A minibinder on a sugar transporter subunit

The surface that this binder covers on PTS sugar transporter subunit IIA, from an unclassified Rothia, is a patch of hydrophobic side chains and histidines presented by strands and loops. Acidic residues border it in two places, and lysines lie along another edge. The structures and binding effects described here are all computational predictions, with no measurement behind them.

Target sequence: MTQLLDVYAPCAGELKSLSDVPDEVFSQKIVGEGIAIEPTIEDDETFEVKAPFDGAILKLMPHAFVIAASTGEALLVHVGIDTVEFAGEGFEHFVQEKDSVTRGQKLMKVDASALKEAKSLMCPVVALKPTQCTLVPVENSTLSTETVVLQLSS

Starting binder, 64 residues: MKEEKREKLLELFEEVFKDEGIEEAAEKLYKYLEKEHRASMKSLLQIFGGDEAAEEFEKIWNEN

Folding the sequences together gives this model.
Amino acid sequence: MTQLLDVYAPCAGELKSLSDVPDEVFSQKIVGEGIAIEPTIEDDETFEVKAPFDGAILKLMPHAFVIAASTGEALLVHVGIDTVEFAGEGFEHFVQEKDSVTRGQKLMKVDASALKEAKSLMCPVVALKPTQCTLVPVENSTLSTETVVLQLSS
Amino acid sequence: MKEEKREKLLELFEEVFKDEGIEEAAEKLYKYLEKEHRASMKSLLQIFGGDEAAEEFEKIWNEN
């Protein structure tokens, strides 16, 4: 039987559909299938992004990363929309490209106050082809980083 | 968008995405070139092709 990989929400927030993302590259599923998260902003105007499963950081940009499990499944986490235009402003990294990480490990701290002019803070979470994903029903659309939101297979 | 600029962008997408297993995405991104999704295209090119691909994209995008 094919083993499924649980994907935990990489940040706390409200569960959204990719169709809710204000960018057709994501909402039309051009990159792949998945979900989006509207992050919960803490009192200090920040939020944290954590590893959604045990894996390796294959690509690391200021505002996005690709993580792959040892079994080959790959996931893109893109923090905010049009946030590439901030050139890393508002993003603090705690890992480097090629690092091995464990589920729940802090990867980024994001300063939402620095990103006020971004189109959106909504974060697409998308399986990269040929990785397949299935959306996991959640009991509460308010997610924590302990909530499983997707299952991946290769 | 001028045809020359469009052709240069298509060549860049093909180069960046040919080895990443997302060639279908490159074809779909081509369709969106005329809708001016600049930031998202730059972001994906940076992720998969590095800073050099993103810089080349900006150069082509800003040509007159």

The binder's third helix lies across the patch. Its Ser40 hydrogen-bonds to target Asp23 and its Ser43 to target His63 and His78, while Leu44, Ile47 and Phe48 meet hydrophobic side chains. The second helix and the following loop cover target Glu24, Val25 and Ile30. Each mutant is made from the baseline, the best design so far, and compared with it. Mutations always refer to the binder.

The sequence containing Ala25→Glu and Lys31→Pro is predicted to bind the target more tightly. In the second helix, Ala25 rests against target Ile30, whereas the glutamate just reaches target Lys129, a suitable partner for its charge. Loop position 31 has no steady contact with either side chain, though proline may stiffen the loop. Binder Glu20 also gains a salt bridge to target Lys59, and binder Lys42 loses one to target Glu85. The two mutations cannot be credited separately, and both enter the baseline.

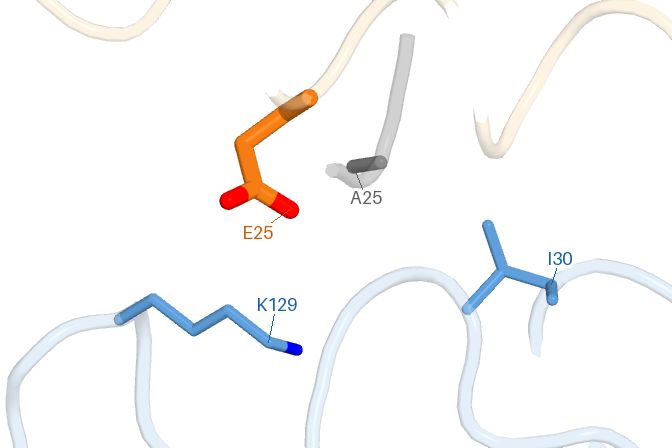
Ala25→Glu near target Ile30 and Lys129, with the old side chain gray, the new one orange and target residues blue. In every panel, a dashed line is a polar contact in that particular model; the description keeps to bonds found in a majority of the models.

The Tyr32→Phe and Phe48→Lys variant looks, in the model, like a worse binder than the baseline. Loop residue Tyr32 lies against target Glu24, Val25 and Ile30, and Phe48, in the third helix, grazes target Lys59. The mutant cannot be placed reliably, so its contacts are unknown. Losing the tyrosine hydroxyl may matter, as may bringing a positive charge near a target lysine.

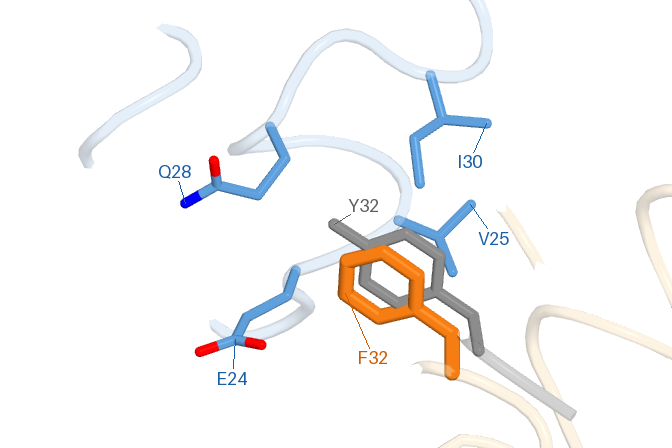
Tyr32→Phe with target Glu24, Val25, Gln28 and Ile30.

With His37→Asn, predicted binding rises. This residue sits in the loop before the third helix, where histidine hydrogen-bonds to target Glu24. Asparagine keeps that bond and also settles against target Val25, and binder Lys42 recovers its salt bridge. A compact amide probably fits this corner better than a ring does. Asn37 is carried forward.

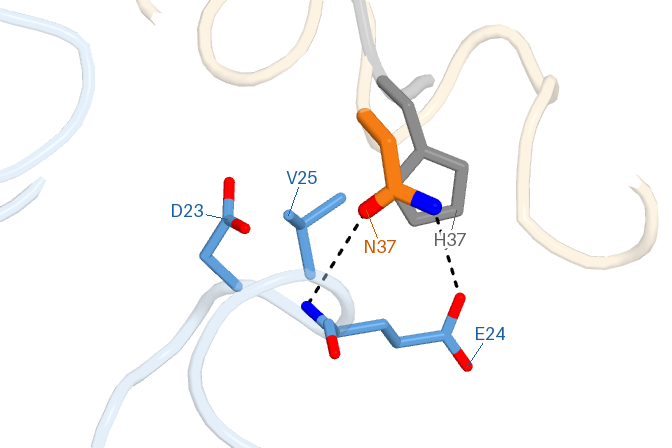
His37→Asn with target Asp23, Glu24 and Val25.

Here Lys28→Tyr with Ala39→Glu sharply lowers computed binding. Lys28, in the second helix, lies near the like charge of target Lys129, and Ala39, early in the third helix, touches target Asp82. No dependable bound structure emerges. A glutamate beside target Asp82 and Glu85 should be repelled, although the bulky tyrosine could share the blame.

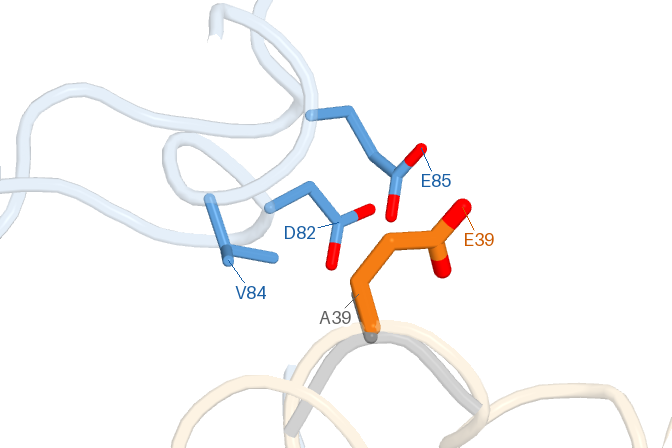
Ala39→Glu with target Asp82, Val84 and Glu85.

The sequence containing Ser40→Tyr and Lys42→Arg is predicted to bind far more loosely. Both positions are in the third helix. Ser40 hydrogen-bonds to target Asp23 while fitting against Val25, and Lys42 lies along target Val84 to pair with Glu85. The mutant's placement is uncertain. Since arginine preserves the charge, the likelier trouble is a large ring in the space a serine occupies.

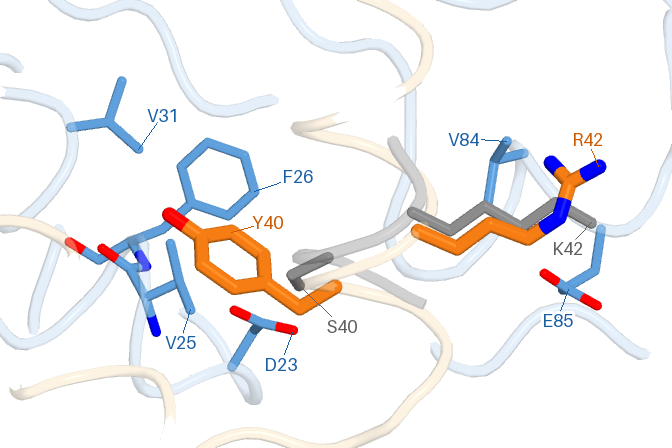
Ser40→Tyr and Lys42→Arg, laid onto the earlier design's pose, with target Asp23, Val25, Val84 and Glu85.

The Ala39→Ser variant looks like a worse binder than the baseline in the prediction. Serine keeps the alanine's contact with target Asp82 and adds hydrogen bonds to Asp82 and Glu85, so the contacts do not explain the loss. In general, a new hydrogen bond must repay the cost of displacing water, and serine favors a helix less than alanine does. The baseline keeps Ala39.

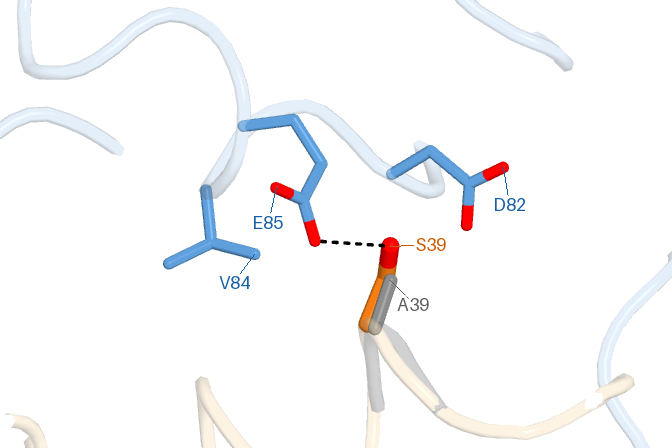
Ala39→Ser with target Asp82, Val84 and Glu85.

With Ala39→Lys and Gln46→Ile, modelled binding drops steeply. Lysine reaches both target Asp82 and Glu85 and forms a salt bridge with Asp82. Farther along the third helix, isoleucine touches target Met61 as glutamine does. However, binder Glu20 loses its bridge to target Lys59, and binder Glu25 moves from target Lys129 to Ile30. The binder may have shifted to accommodate one of the new side chains, at a cost that the added charge pair does not cover.

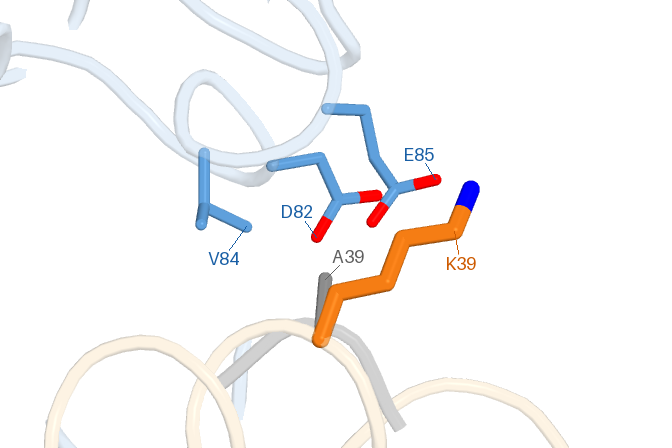
Ala39→Lys with target Asp82, Val84 and Glu85.

Here Ile22→Met with Glu36→Lys raises predicted binding. Both lie in loops. Ile22 only brushes target Lys129, and methionine has no steady contact. Glu36 grazes target Lys119, whereas lysine forms a salt bridge with target Glu24. Reversing a charge beside this acidic border is the more evident explanation, though it is not tested alone. Both mutations join the baseline.

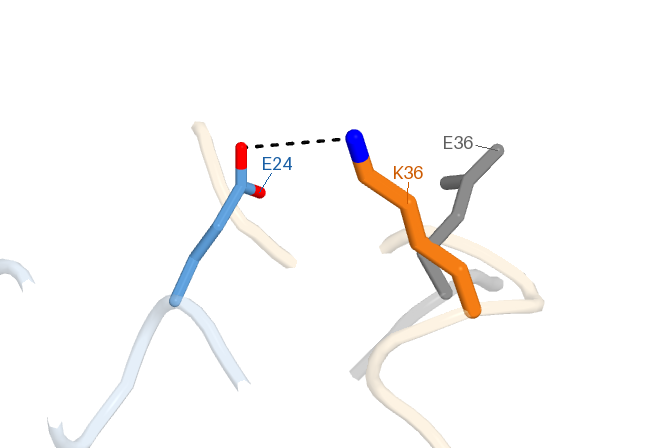
Glu36→Lys with target Glu24.

The sequence containing Asn37→Glu and Ser43→Pro is expected to bind much more loosely. Asn37 lightly touches target Asp23, Glu24 and Val25, while Ser43, in the middle of the third helix, hydrogen-bonds to target His63 and His78. The model finds no convincing complex. Either mutation could account for this: glutamate brings an acid among acids, and proline removes the hydroxyl and disrupts helical hydrogen bonding.

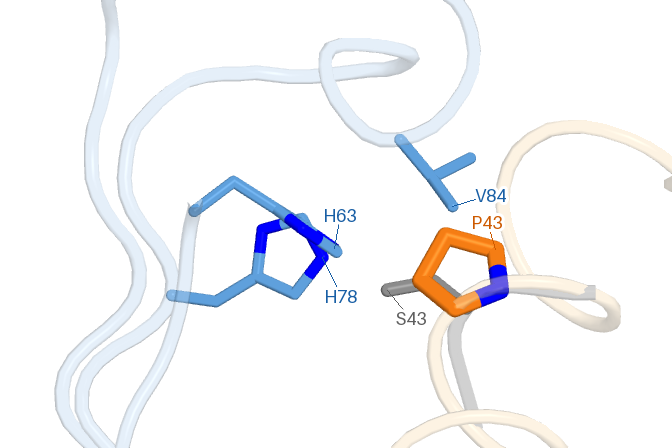
Ser43→Pro, laid onto the earlier design's pose, with target His63, His78 and Val84.

The Tyr32→Thr and Asn37→Tyr variant looks, by computation, like a far worse binder than the baseline. Tyr32 covers target Glu24, Gln28 and Ile30, but the short threonine scarcely reaches Val25 and Ile30. The new tyrosine at 37 presses against target Asp23 and Glu24, and the salt bridge from binder Lys36 disappears. The loop seems to lose a useful ring at one position and become crowded at the other.

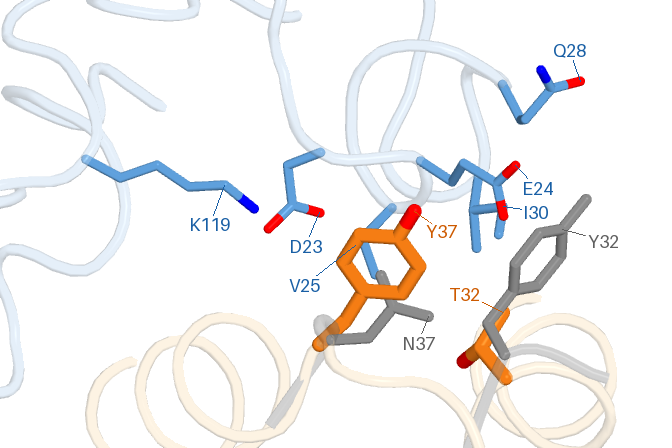
Tyr32→Thr and Asn37→Tyr with target Asp23, Glu24, Val25, Gln28 and Ile30.

With Glu25→Asp and Ile47→Met, binding drops according to the model. The shorter aspartate keeps a salt bridge to target Lys129 but no longer lies against its side chain. Late in the third helix, methionine retains the isoleucine's contacts with target Lys59, Met61 and Ala64 and adds Val66. Binder Lys42 loses its bridge to target Glu85. The wider reach of methionine may not offset these losses, or its own greater flexibility.

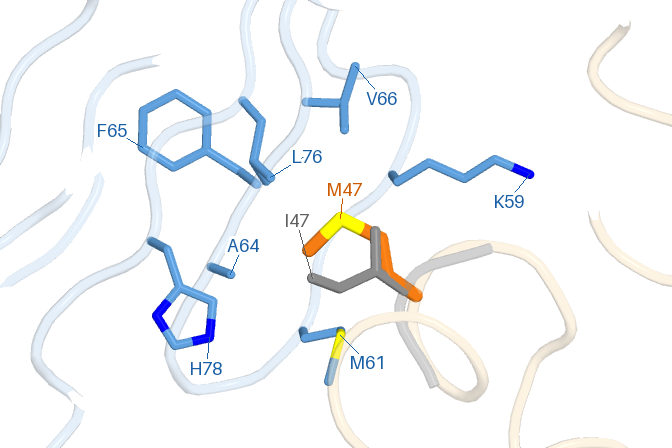
Ile47→Met with target Lys59, Met61, Ala64 and Val66.

Here Asn37→Arg with Leu44→Glu greatly lowers predicted binding. Leu44, in the third helix, sits against target Val31, and Asn37 skirts target Asp23, Glu24 and Val25. The mutant has no trustworthy bound arrangement. Arginine suits the neighboring acids in charge but may be too long, and glutamate at 44 would probably bury a charge against a hydrophobic surface.

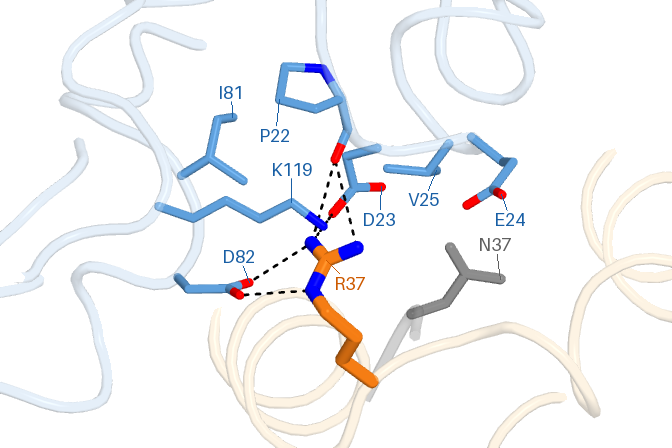
Asn37→Arg with target Asp23, Glu24, Val25 and Asp82.

The sequence containing Lys2→Ser and Ala39→Ser is predicted to bind more tightly. Position 2, near the amino terminus, makes no steady target contact before or after. Ser39 keeps the contact with target Asp82 and hydrogen-bonds to Glu85, and binder Phe48 gains a contact with target Val66. Ala39→Ser alone was unfavorable on an earlier baseline, so the gain could come from Lys2→Ser or from a different setting now that Met22 and Lys36 are present. Both serines are carried forward.

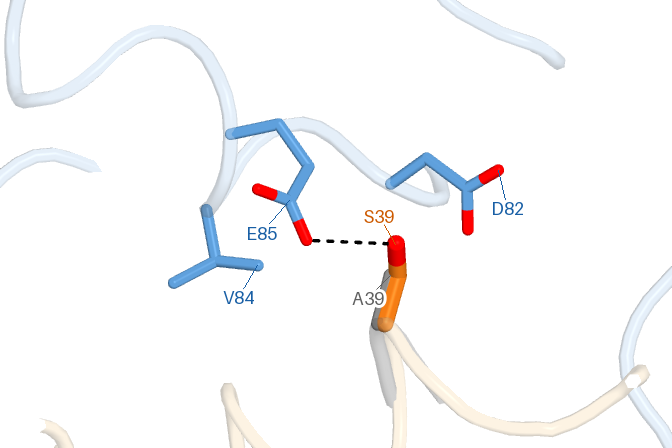
Ala39→Ser with target Asp82, Val84 and Glu85.

The Glu20→Met and Leu44→Ile variant is modelled as a worse binder than the baseline. Glu20, in the first helix, forms a salt bridge with target Lys59, which methionine cannot do; it merely grazes target Lys129. Ile44 keeps the contact with target Val31 and adds Phe26. Elsewhere, binder Glu24 parts from target Lys129, Ile47 from target Met61 and Phe48 from target Val66. Both lost charge pairs and looser packing may contribute.

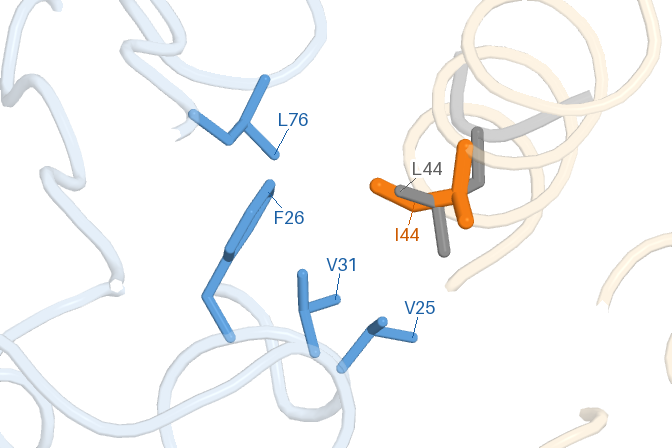
Leu44→Ile with target Val25, Phe26, Val31 and Leu76.

With Leu44→Ile and Glu63→Ala, computed binding drops. Position 63, near the carboxyl terminus, has no steady target contact in either form. Ile44 again touches target Phe26 as well as Val31, and binder Phe48 again loses target Val66. Since Glu20 is intact here, suspicion falls on the isoleucine, whose branch near the backbone may alter how the helix sits.

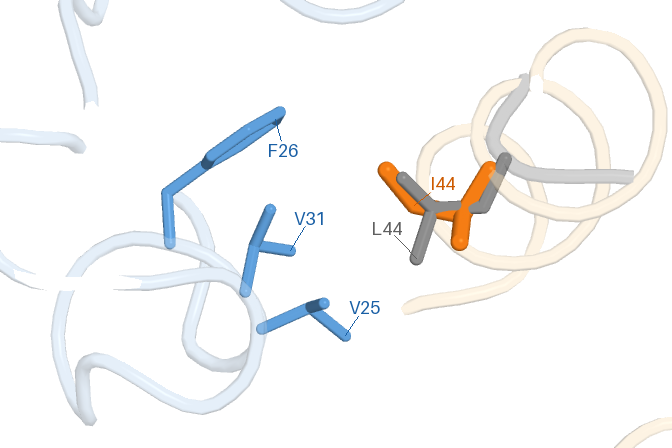
Leu44→Ile with target Val25, Phe26 and Val31.

Here Ile47→Leu lowers predicted binding. Isoleucine contacts target Met61, Ala64 and Leu76. Leucine keeps Met61 and Leu76 but trades Ala64 for Lys59 and Val66. These side chains are isomers, so the difference is presumably one of shape. As with methionine earlier, reaching more neighbors need not mean a better fit. Ile47 stays.

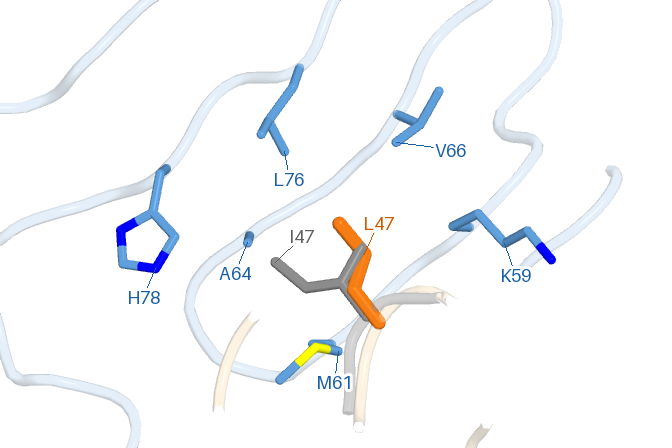
Ile47→Leu with target Lys59, Met61, Ala64, Val66 and Leu76.

The sequence containing Leu44→Ile and Lys59→Arg is predicted to bind more loosely. Binder position 59, in the fourth helix, has no steady target contact with either side chain. Once more Ile44 adds target Phe26 while binder Phe48 loses target Val66. Leu44→Ile is never tested alone, but the same result with three different partners strongly suggests that leucine fits better.

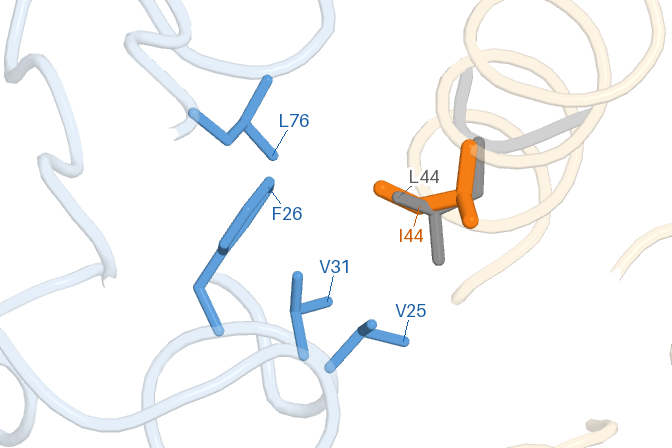
Leu44→Ile with target Val25, Phe26, Val31 and Leu76.

The best design overall carries Lys2→Ser, Ile22→Met, Ala25→Glu, Lys31→Pro, Glu36→Lys, His37→Asn and Ala39→Ser. It is predicted to bind far better than the starting design, and its interface is modelled with confidence.

Final binder: MSEEKREKLLELFEEVFKDEGMEEEAEKLYPYLEKKNRSSMKSLLQIFGGDEAAEEFEKIWNEN

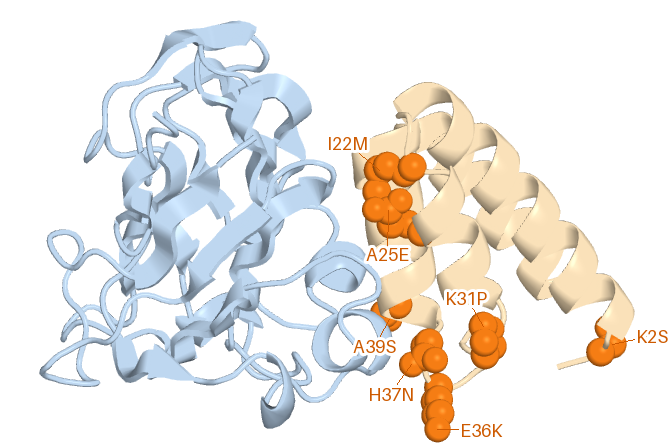
The final complex, with the target pale blue, the binder pale orange and side chains that differ from the start as orange spheres.

On this target, the predictions favor a helix with precisely shaped hydrophobic side chains: Leu44 against target Val31, Ile47 against Met61, Ala64 and Leu76, and Phe48 against Val66 and Leu128. They favor keeping small hydroxyl-bearing residues beside these, with Ser40 at target Asp23 and Ser43 at target His63 and His78. In the adjoining loop, they favor the ring of Tyr32 over target Ile30 and the compact amide of Asn37 at target Glu24, the only improvement isolated by a single mutation.

Around the rim, the favored designs match charges, with binder Lys36 facing target Glu24, binder Arg38 and Lys42 facing target Glu85, and binder Glu20 and Glu24 facing target Lys59 and Lys129. Position 39 does best when small, and the choice of alanine or serine appears to depend on context. Although most of the evidence comes from paired mutations, the predictions argue against acids facing the acidic borders, bulky side chains at 37, 39 or 40, charges at 44 or 48, proline within the third helix, and even exchanges of leucine and isoleucine at 44 and 47.